# A nanobody against a fungal thioredoxin domain

The target is a thioredoxin domain-containing protein from Agaricomycetes, possibly one domain of a longer chain. Its site is a mostly helical surface with adjoining loops.

Target sequence: MLGPVCVGSDLPIKVPVKEEAPDQEFKFETLTGKNVIIGVPGAFTGTCTRQIPGYVELYEKFKEKGVKDIYVVAVNDVFVMKAWKDSFGPNAAPLRFIADDKGAFTGALGLLFDASARLGSPRSKRHVLITQDTTVEQVIVEQVASELTVTAADKVLAFV

Starting nanobody: QVQLVETGGGSVQAGDSLTLSCAASERSDNILIVGWYRQVPGKEREPVAALGMLTGTTNYADSVEGRFTISRDNAKNTMYLRMSSLKPEDTAVYYCAALVLRDDDDARLYWGQGTQVTVSS

Backbone model:
Amino acid sequence: MLGPVCVGSDLPIKVPVKEEAPDQEFKFETLTGKNVIIGVPGAFTGTCTRQIPGYVELYEKFKEKGVKDIYVVAVNDVFVMKAWKDSFGPNAAPLRFIADDKGAFTGALGLLFDASARLGSPRSKRHVLITQDTTVEQVIVEQVASELTVTAADKVLAFV
Amino acid sequence: QVQLVETGGGSVQAGDSLTLSCAASERSDNILIVGWYRQVPGKEREPVAALGMLTGTTNYADSVEGRFTISRDNAKNTMYLRMSSLKPEDTAVYYCAALVLRDDDDARLYWGQGTQVTVSS
């Protein structure tokens, strides 16, 4: 299952990731409905931290267009992801923050890039997937991971 | 560097009101979110209220919604938490915090030193 994700691909639904706590595994295998999955290079980085408030603010607009859940996925440990979620305030993060701590979920999508000079390891390219159930229906990828253009919330809202 | 100083804490009775203030040492256009957090000894610090600096959007923890109001005075570079109908479970150290963009690859959460709020029944 190596190679870039494309429209029509299934998510890597059996790859475990973590949410909230290190003993709380999550797999996308039960995903239903229309969902937005945001991949980012790293929690607490500048561009990533600038990107997320738009999704919080536009969350109800996404729901009005039929989006069930919005996920933020990064190659970070779950403690960092939890702290980052909380930094956006209470109830300001109806978004689900997912730690792809081994990079296996992002790797199975073919969306890792070498960020070792700045971040010490491979990280996720900045991307957004729009899914129906577990099937990918849109793939939106920044050409430069440090840029916030096509993956900004207002831009993605137009594709939902 | 942003330095944050809380004032206005103290001891009050259940049902009373109290307003906390948080003064920032300097203006910064890179502050994305300001907020209030609280910590009961032995527990993790939890977010209570937040204000988005770009849009003015506010949000509150369910336990305080309708009772607490976050606001800001841009001219004085000061943020406030007006707490009304206080309950003993609101007893905690209250911290103001700012989530600041330092550059495209660095964001940082700055904290004040905290102010004690004690609510007696």
């Amino acid at each position: 299952m190596l190679g870039p994700v494309c429209v029509g691909s299934d998510l890597p639904i059996k790859v475990p990731v973590k949410e909230e706590a290190p003993d709380q595994e999550f797999k996308f295998e039960t995903l239903t409905g229309k969902n937005v999955i945001i991949g980012v290079p790293g929690a607490f980085t500048g561009t990533c931290t600038r990107q997320i408030p738009g999704y919080v603010e536009l969350y109800e607009k996404f729901k009005e267009k039929g989006v069930k859940d919005i996920y933020v996925v990064a190659v970070n440990d779950v403690f960092v992801m939890k702290a980052w979620k909380d930094s956006f305030g209470p109830n300001a993060a109806p978004l689900r923050f997912i730690a792809d701590d081994k990079g296996a979920f992002t790797g199975a999508l073919g969306l890792l890039f070498d960020a070792s000079a700045r971040l010490g390891s491979p990280r996720s390219k900045r991307h957004v997937l729009i899914t129906q159930d577990t099937t990918v229906e849109q793939v939106i990828v920044e050409q430069v991971a440090s840029e916030l253009t096509v993956t900004a919330a207002d831009k993605v809202l137009a594709f939902v | 560097q942003v330095q944050l100083v809380e004032t206005g804490g103290g001891s009050v009775q259940a049902g009373d009101s109290l307003t906390l203030s948080c003064a920032a040492s300097e203006r910064s256009d890179n502050i994305l979110i300001v907020g209030w957090y609280r910590q009961v000894p032995g527990k993790e610090r939890e977010p209570v209220a937040a204000l988005g600096m770009l849009t003015g959007t506010t949000n509150y923890a369910d336990s305080v919604e309708g009772r607490f109001t976050i606001s800001r005075d841009n001219a004085k570079n000061t943020m406030y938490l007006r707490m009304s109908s206080l309950k003993p479970e609101d007893t905690a150290v209250y911290y103001c915090a700012a989530l600041v963009l330092r550059d495209d690859d660095d964001a940082r959460l700055y904290w004040g030193q905290g102010t004690q709020v004690t609510v007696s029944s």

Numbering is sequential along each chain, not by an antibody scheme. All structures and binding outcomes here are computed, not measured.

Initially, the nanobody's CDR3 lies along target F44 to R50 and reaches S87, F88 and R118. CDR1 meets target T49 and F88, while CDR2 and the framework cover E57 and parts of D86 to A92. Each step alters the baseline, the best nanobody so far.

## CDR1, CDR2 and the tip of CDR3

With I33V/G52Y, predicted binding is greatly reduced. I33 in CDR1 rests against target F88, while G52 in CDR2 has no consistent partner. The variant cannot be placed reliably on the target, so its contacts are unknown and neither substitution can be blamed alone.

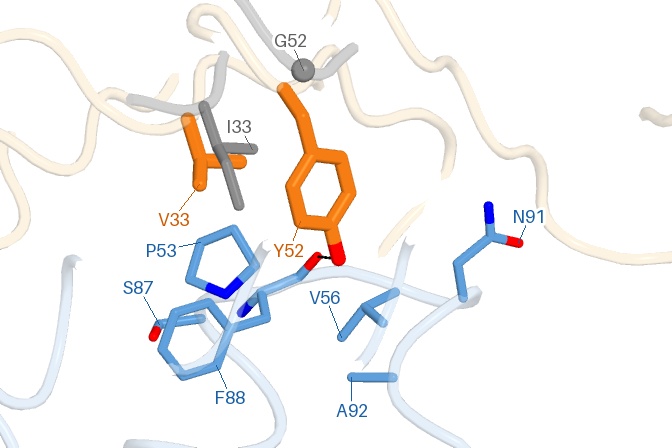
I33V/G52Y near target P53, V56, S87 and F88, with old side chains gray, new ones orange and target residues blue. In every panel, a dashed line is a polar contact in that particular model; the description keeps to bonds found in a majority of the models.

L54E/D103S comes out far ahead in the prediction and becomes the baseline. Position 54 in CDR2 makes no lasting contact either way, and position 103 in CDR3 only grazes target G46 before and after. These contacts do not explain the gain or reveal which substitution supplies it.

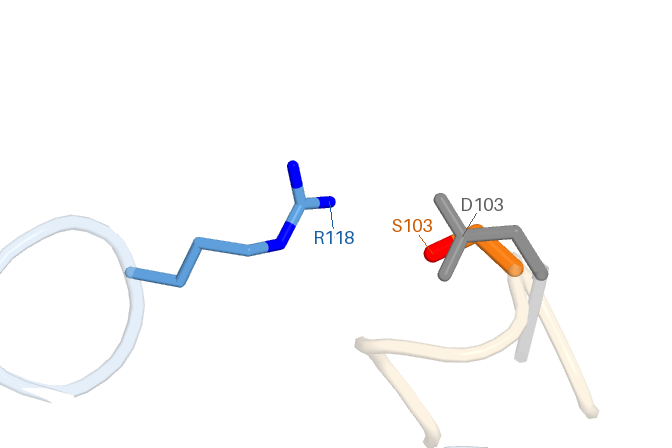
D103S, shown with target R118.

## Along the target's F44 to R50 stretch

A107T makes the modelled interaction much weaker. Threonine keeps alanine's backbone hydrogen bond to target F44 and its packing on F44 and T49, and even adds a hydrogen bond. However, binder L99, L101 and D104 lose contacts with target F88, R50 and T47, respectively. The branched side chain probably nudges CDR3 out of place.

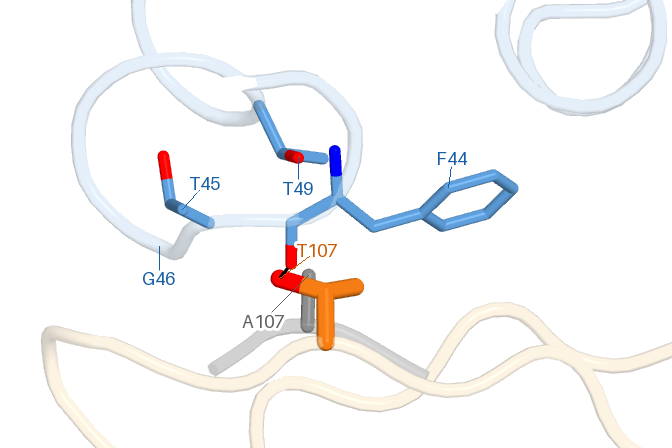
A107T beside target F44, T45, G46 and T49.

After L101I, the nanobody is expected to be a stronger binder, and the substitution is kept. Isoleucine sits against target G46, T49 and R50 just as leucine does, while binder S103 gains a backbone hydrogen bond with G46. Branching closer to the main chain may settle the loop without sacrificing hydrophobic contact.

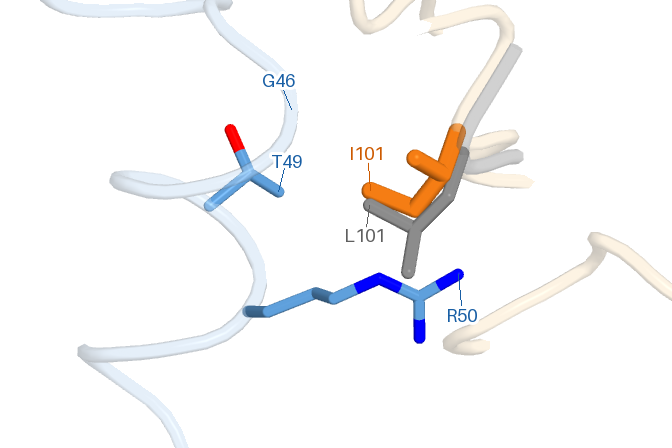
L101I beside target G46, T49 and R50.

L32S is much less likely to bind, by the model. Leucine in CDR1 leans on target T49, whereas serine finds no stable partner. Binder L99 gains packing on target F44 and binder D104 a salt bridge with target R50, but these apparently cannot replace the nonpolar cover over T49.

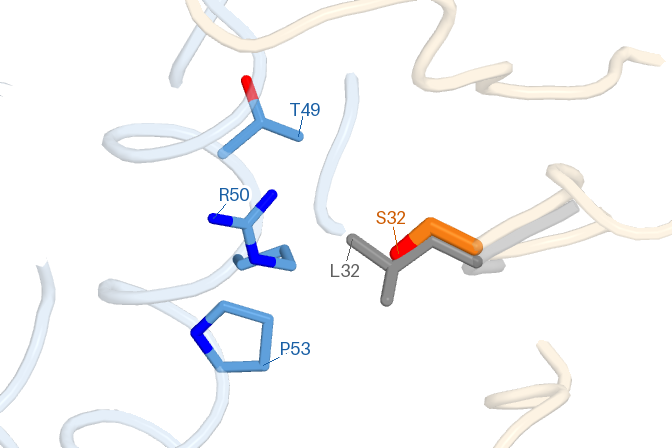
L32S near target T49, R50 and P53.

D106F comes out behind in the prediction. Both side chains merely brush target F44, T45 and G46, so the ring adds no real packing. Meanwhile, binder S103 loses its backbone bond with G46, suggesting a disturbed loop.

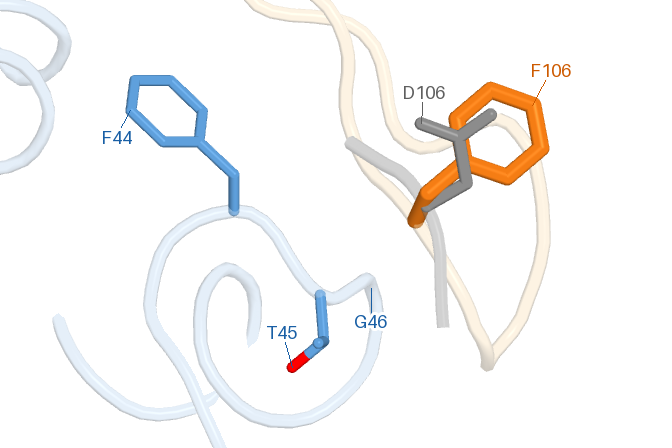
D106F near target F44, T45 and G46.

D105G also reduces predicted binding. Aspartate lies against target R118 and forms a salt bridge with it, which glycine cannot do. Glycine makes its own backbone bond with target G46, but those from binder S103 and D104 to G46 and T47 disappear. Lost charge pairing and added flexibility may both contribute.

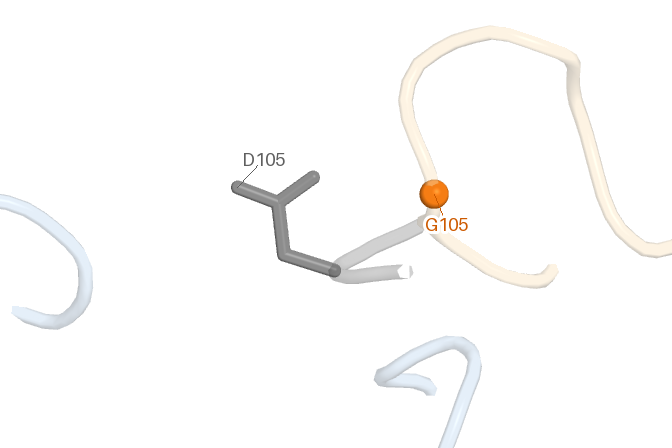
D105G, with the old binder laid onto the new pose and no target residue close enough to draw.

With A107R, the modelled interaction gets far weaker. The prediction yields no trustworthy arrangement of the complex. Alanine fits closely against target F44 and T49, so arginine is probably too large, consistent with the threonine result.

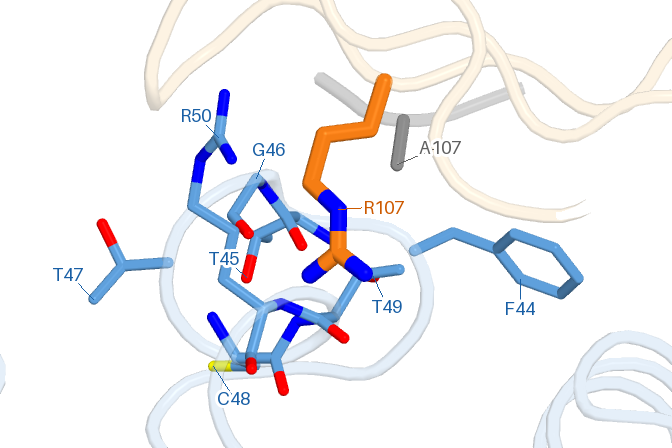
A107R laid onto the earlier design's pose, among target residues F44 to R50.

## Around target F88 and its neighbors

G52Y, now on its own, improves predicted binding and joins the baseline. Where glycine has no regular contact, tyrosine packs against target P53, V56, E57 and F88 and hydrogen-bonds to the F88 backbone. A ring with a polar tip suits this largely nonpolar patch. Binder T57 also gains packing and a hydrogen bond with target E57, and binder L99 reaches target F44.

The earlier I33V/G52Y result could therefore reflect the valine or the combination. The baseline has changed since then, so the comparison does not isolate I33V.

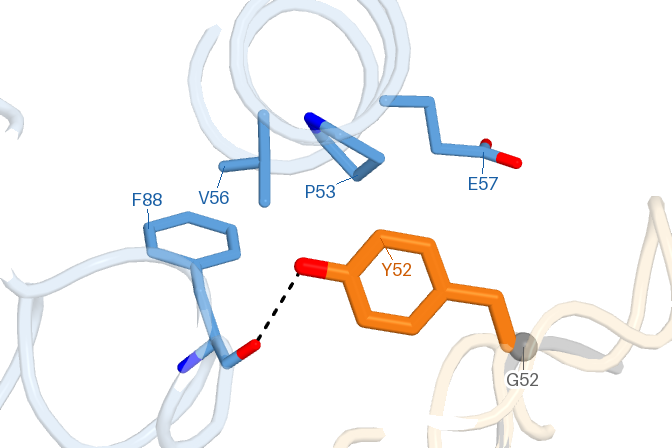
G52Y beside target P53, V56, E57 and F88.

L32V/A107G is expected to be a weaker binder. Valine only skims target T49, and glycine gives up alanine's packing and backbone bond, retaining just a light touch on target F44. Binder L109 picks up F44, but binder L99 loses target S87 and F88. Both shortened residues plausibly loosen the fit, though their effects cannot be separated.

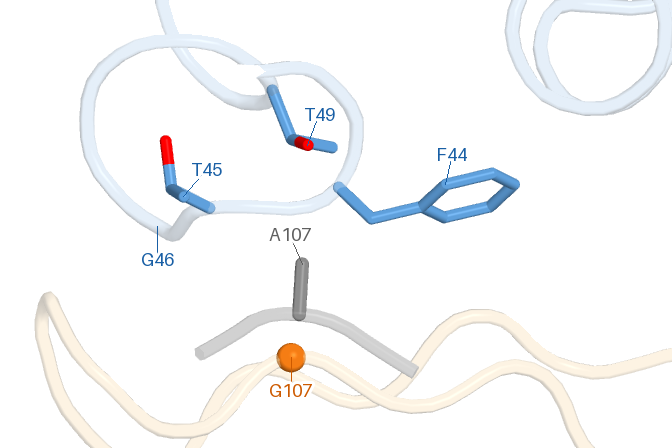
A107G beside target F44, T45, G46 and T49.

T58Y/N59S leaves predicted binding essentially unchanged, so the baseline stays. Position 58 hardly reaches target N91 with either residue. Serine at 59 still packs on N91 but lacks asparagine's hydrogen bond to its backbone. Elsewhere, binder L32 gains target P53, binder D104 gains a hydrogen bond to target T47, and binder T57 loses packing on target E57, changes that may roughly cancel.

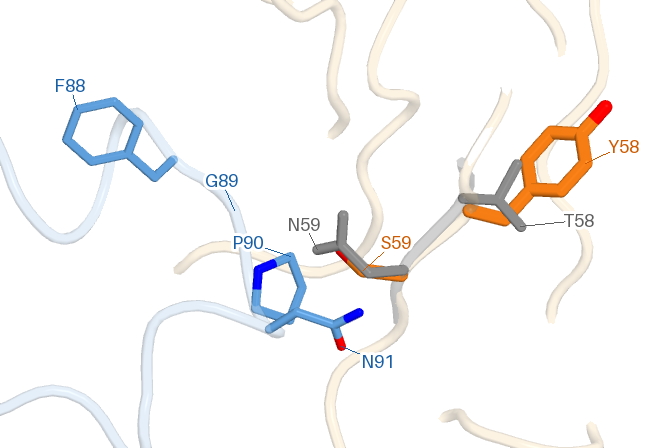
T58Y/N59S near target F88, G89, P90 and N91.

A50I makes the nanobody less likely to bind, by the model. Alanine in CDR2 lightly touches target F88, G89 and P90, while isoleucine presses on G89. Binder A107 gains target T45, but binder L99 loses target S87 and F88, and binder L109 also loses S87. The extra bulk seems to prop the neighboring surfaces apart.

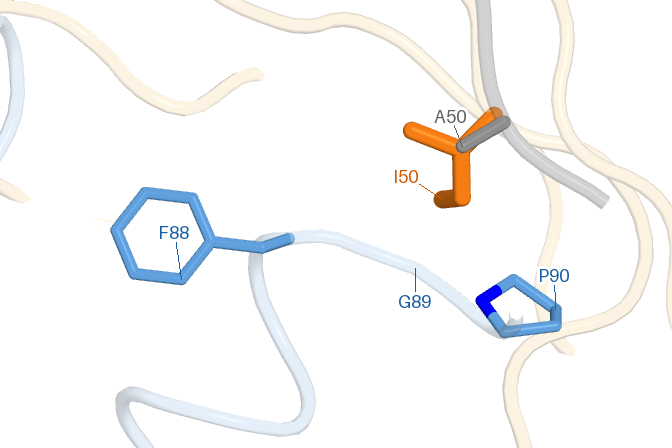
A50I beside target F88, G89 and P90.

## The rim and center of the interface

L109D comes out about level in the prediction and is not kept. Leucine in CDR3 lies on target S87, while aspartate has only glancing contact with S87 and F44. Tolerance of a charge here suggests an exposed position whose packing contributes little.

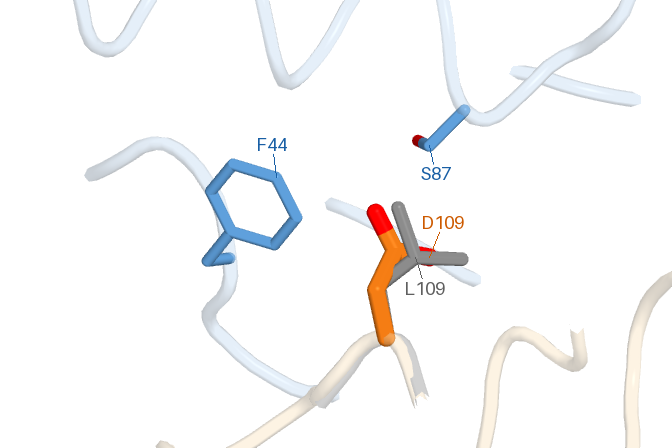
L109D near target F44 and S87.

With T55Y, the modelled interaction holds about steady, and threonine stays. Tyrosine trades a hydrogen bond with target E57 for wider packing across P53, G54 and E57. Binder L32 gains target P53 as binder L99 loses target F44. The broader contact apparently only offsets what is lost.

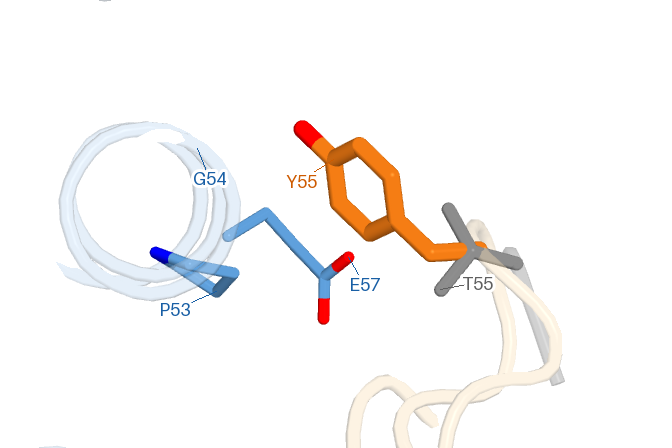
T55Y beside target P53, G54 and E57.

L99K/S103G falls far behind in the prediction. Leucine sits among target F44, T49, S87 and F88. Lysine keeps all but F44 and adds a hydrogen bond to S87, while glycine at 103 loses the backbone bond with target G46. Burying a charge beside aromatic rings is a plausible cost, but a looser loop could matter too, and neither substitution is tested alone.

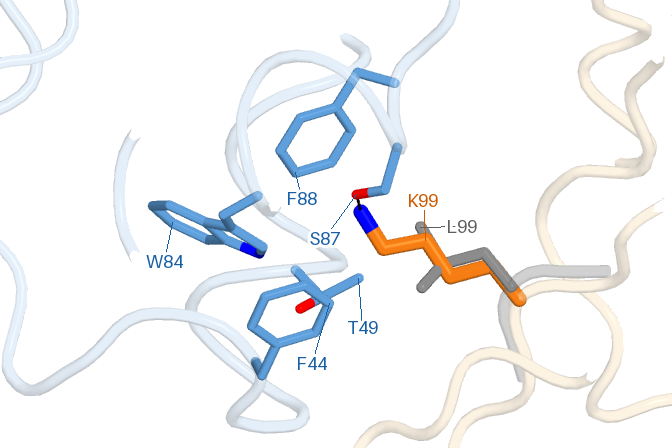
L99K among target F44, T49, W84, S87 and F88.

For N59S alone, predicted binding is about the same, and the baseline stands. Serine again keeps the packing on target N91 without the hydrogen bond, and binder L99 loses target F44. Together with T58Y/N59S, this suggests that the bond to N91 is dispensable.

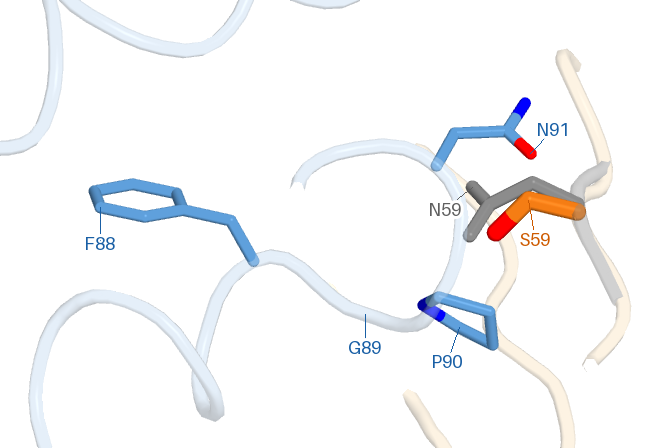
N59S near target F88, G89, P90 and N91.

## The interface as a whole

The best design carries G52Y/L54E/L101I/D103S. It is predicted to bind far better than the starting nanobody, with a confidently modelled interface. In this complex, binder E54 forms a salt bridge with target R50, a contact not evident when the glutamate was introduced.

Final nanobody: QVQLVETGGGSVQAGDSLTLSCAASERSDNILIVGWYRQVPGKEREPVAALYMETGTTNYADSVEGRFTISRDNAKNTMYLRMSSLKPEDTAVYYCAALVIRSDDDARLYWGQGTQVTVSS

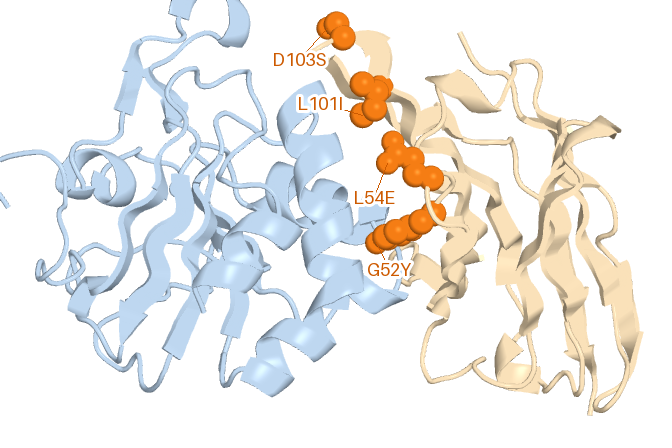
The final complex, with the target pale blue, the binder pale orange and side chains that differ from the start as orange spheres.

The predictions favor nonpolar cover over target F44, T49 and F88. On the binder, that means leucine at 32 and 99, isoleucine at 101 and probably 33, and a tyrosine at 52 reaching toward target P53, V56 and F88. They also favor a CDR3 whose residues 103, 104 and 107 bond to the backbone of target G46, T47 and F44. Aspartate at 105 suits target R118, and glutamate at 54 complements target R50, although its separate contribution is unknown.

Binder positions 50 and 107 appear best left as alanine, while 55, 58, 59 and 109 tolerate the changes tried without predicted gain. The models argue against shortening 32, adding an aromatic ring at 106, putting glycine at 105 and, less certainly, placing a charge at 99. Above all, avoid gaining a local contact at the expense of CDR3's fit along the target backbone and against F88.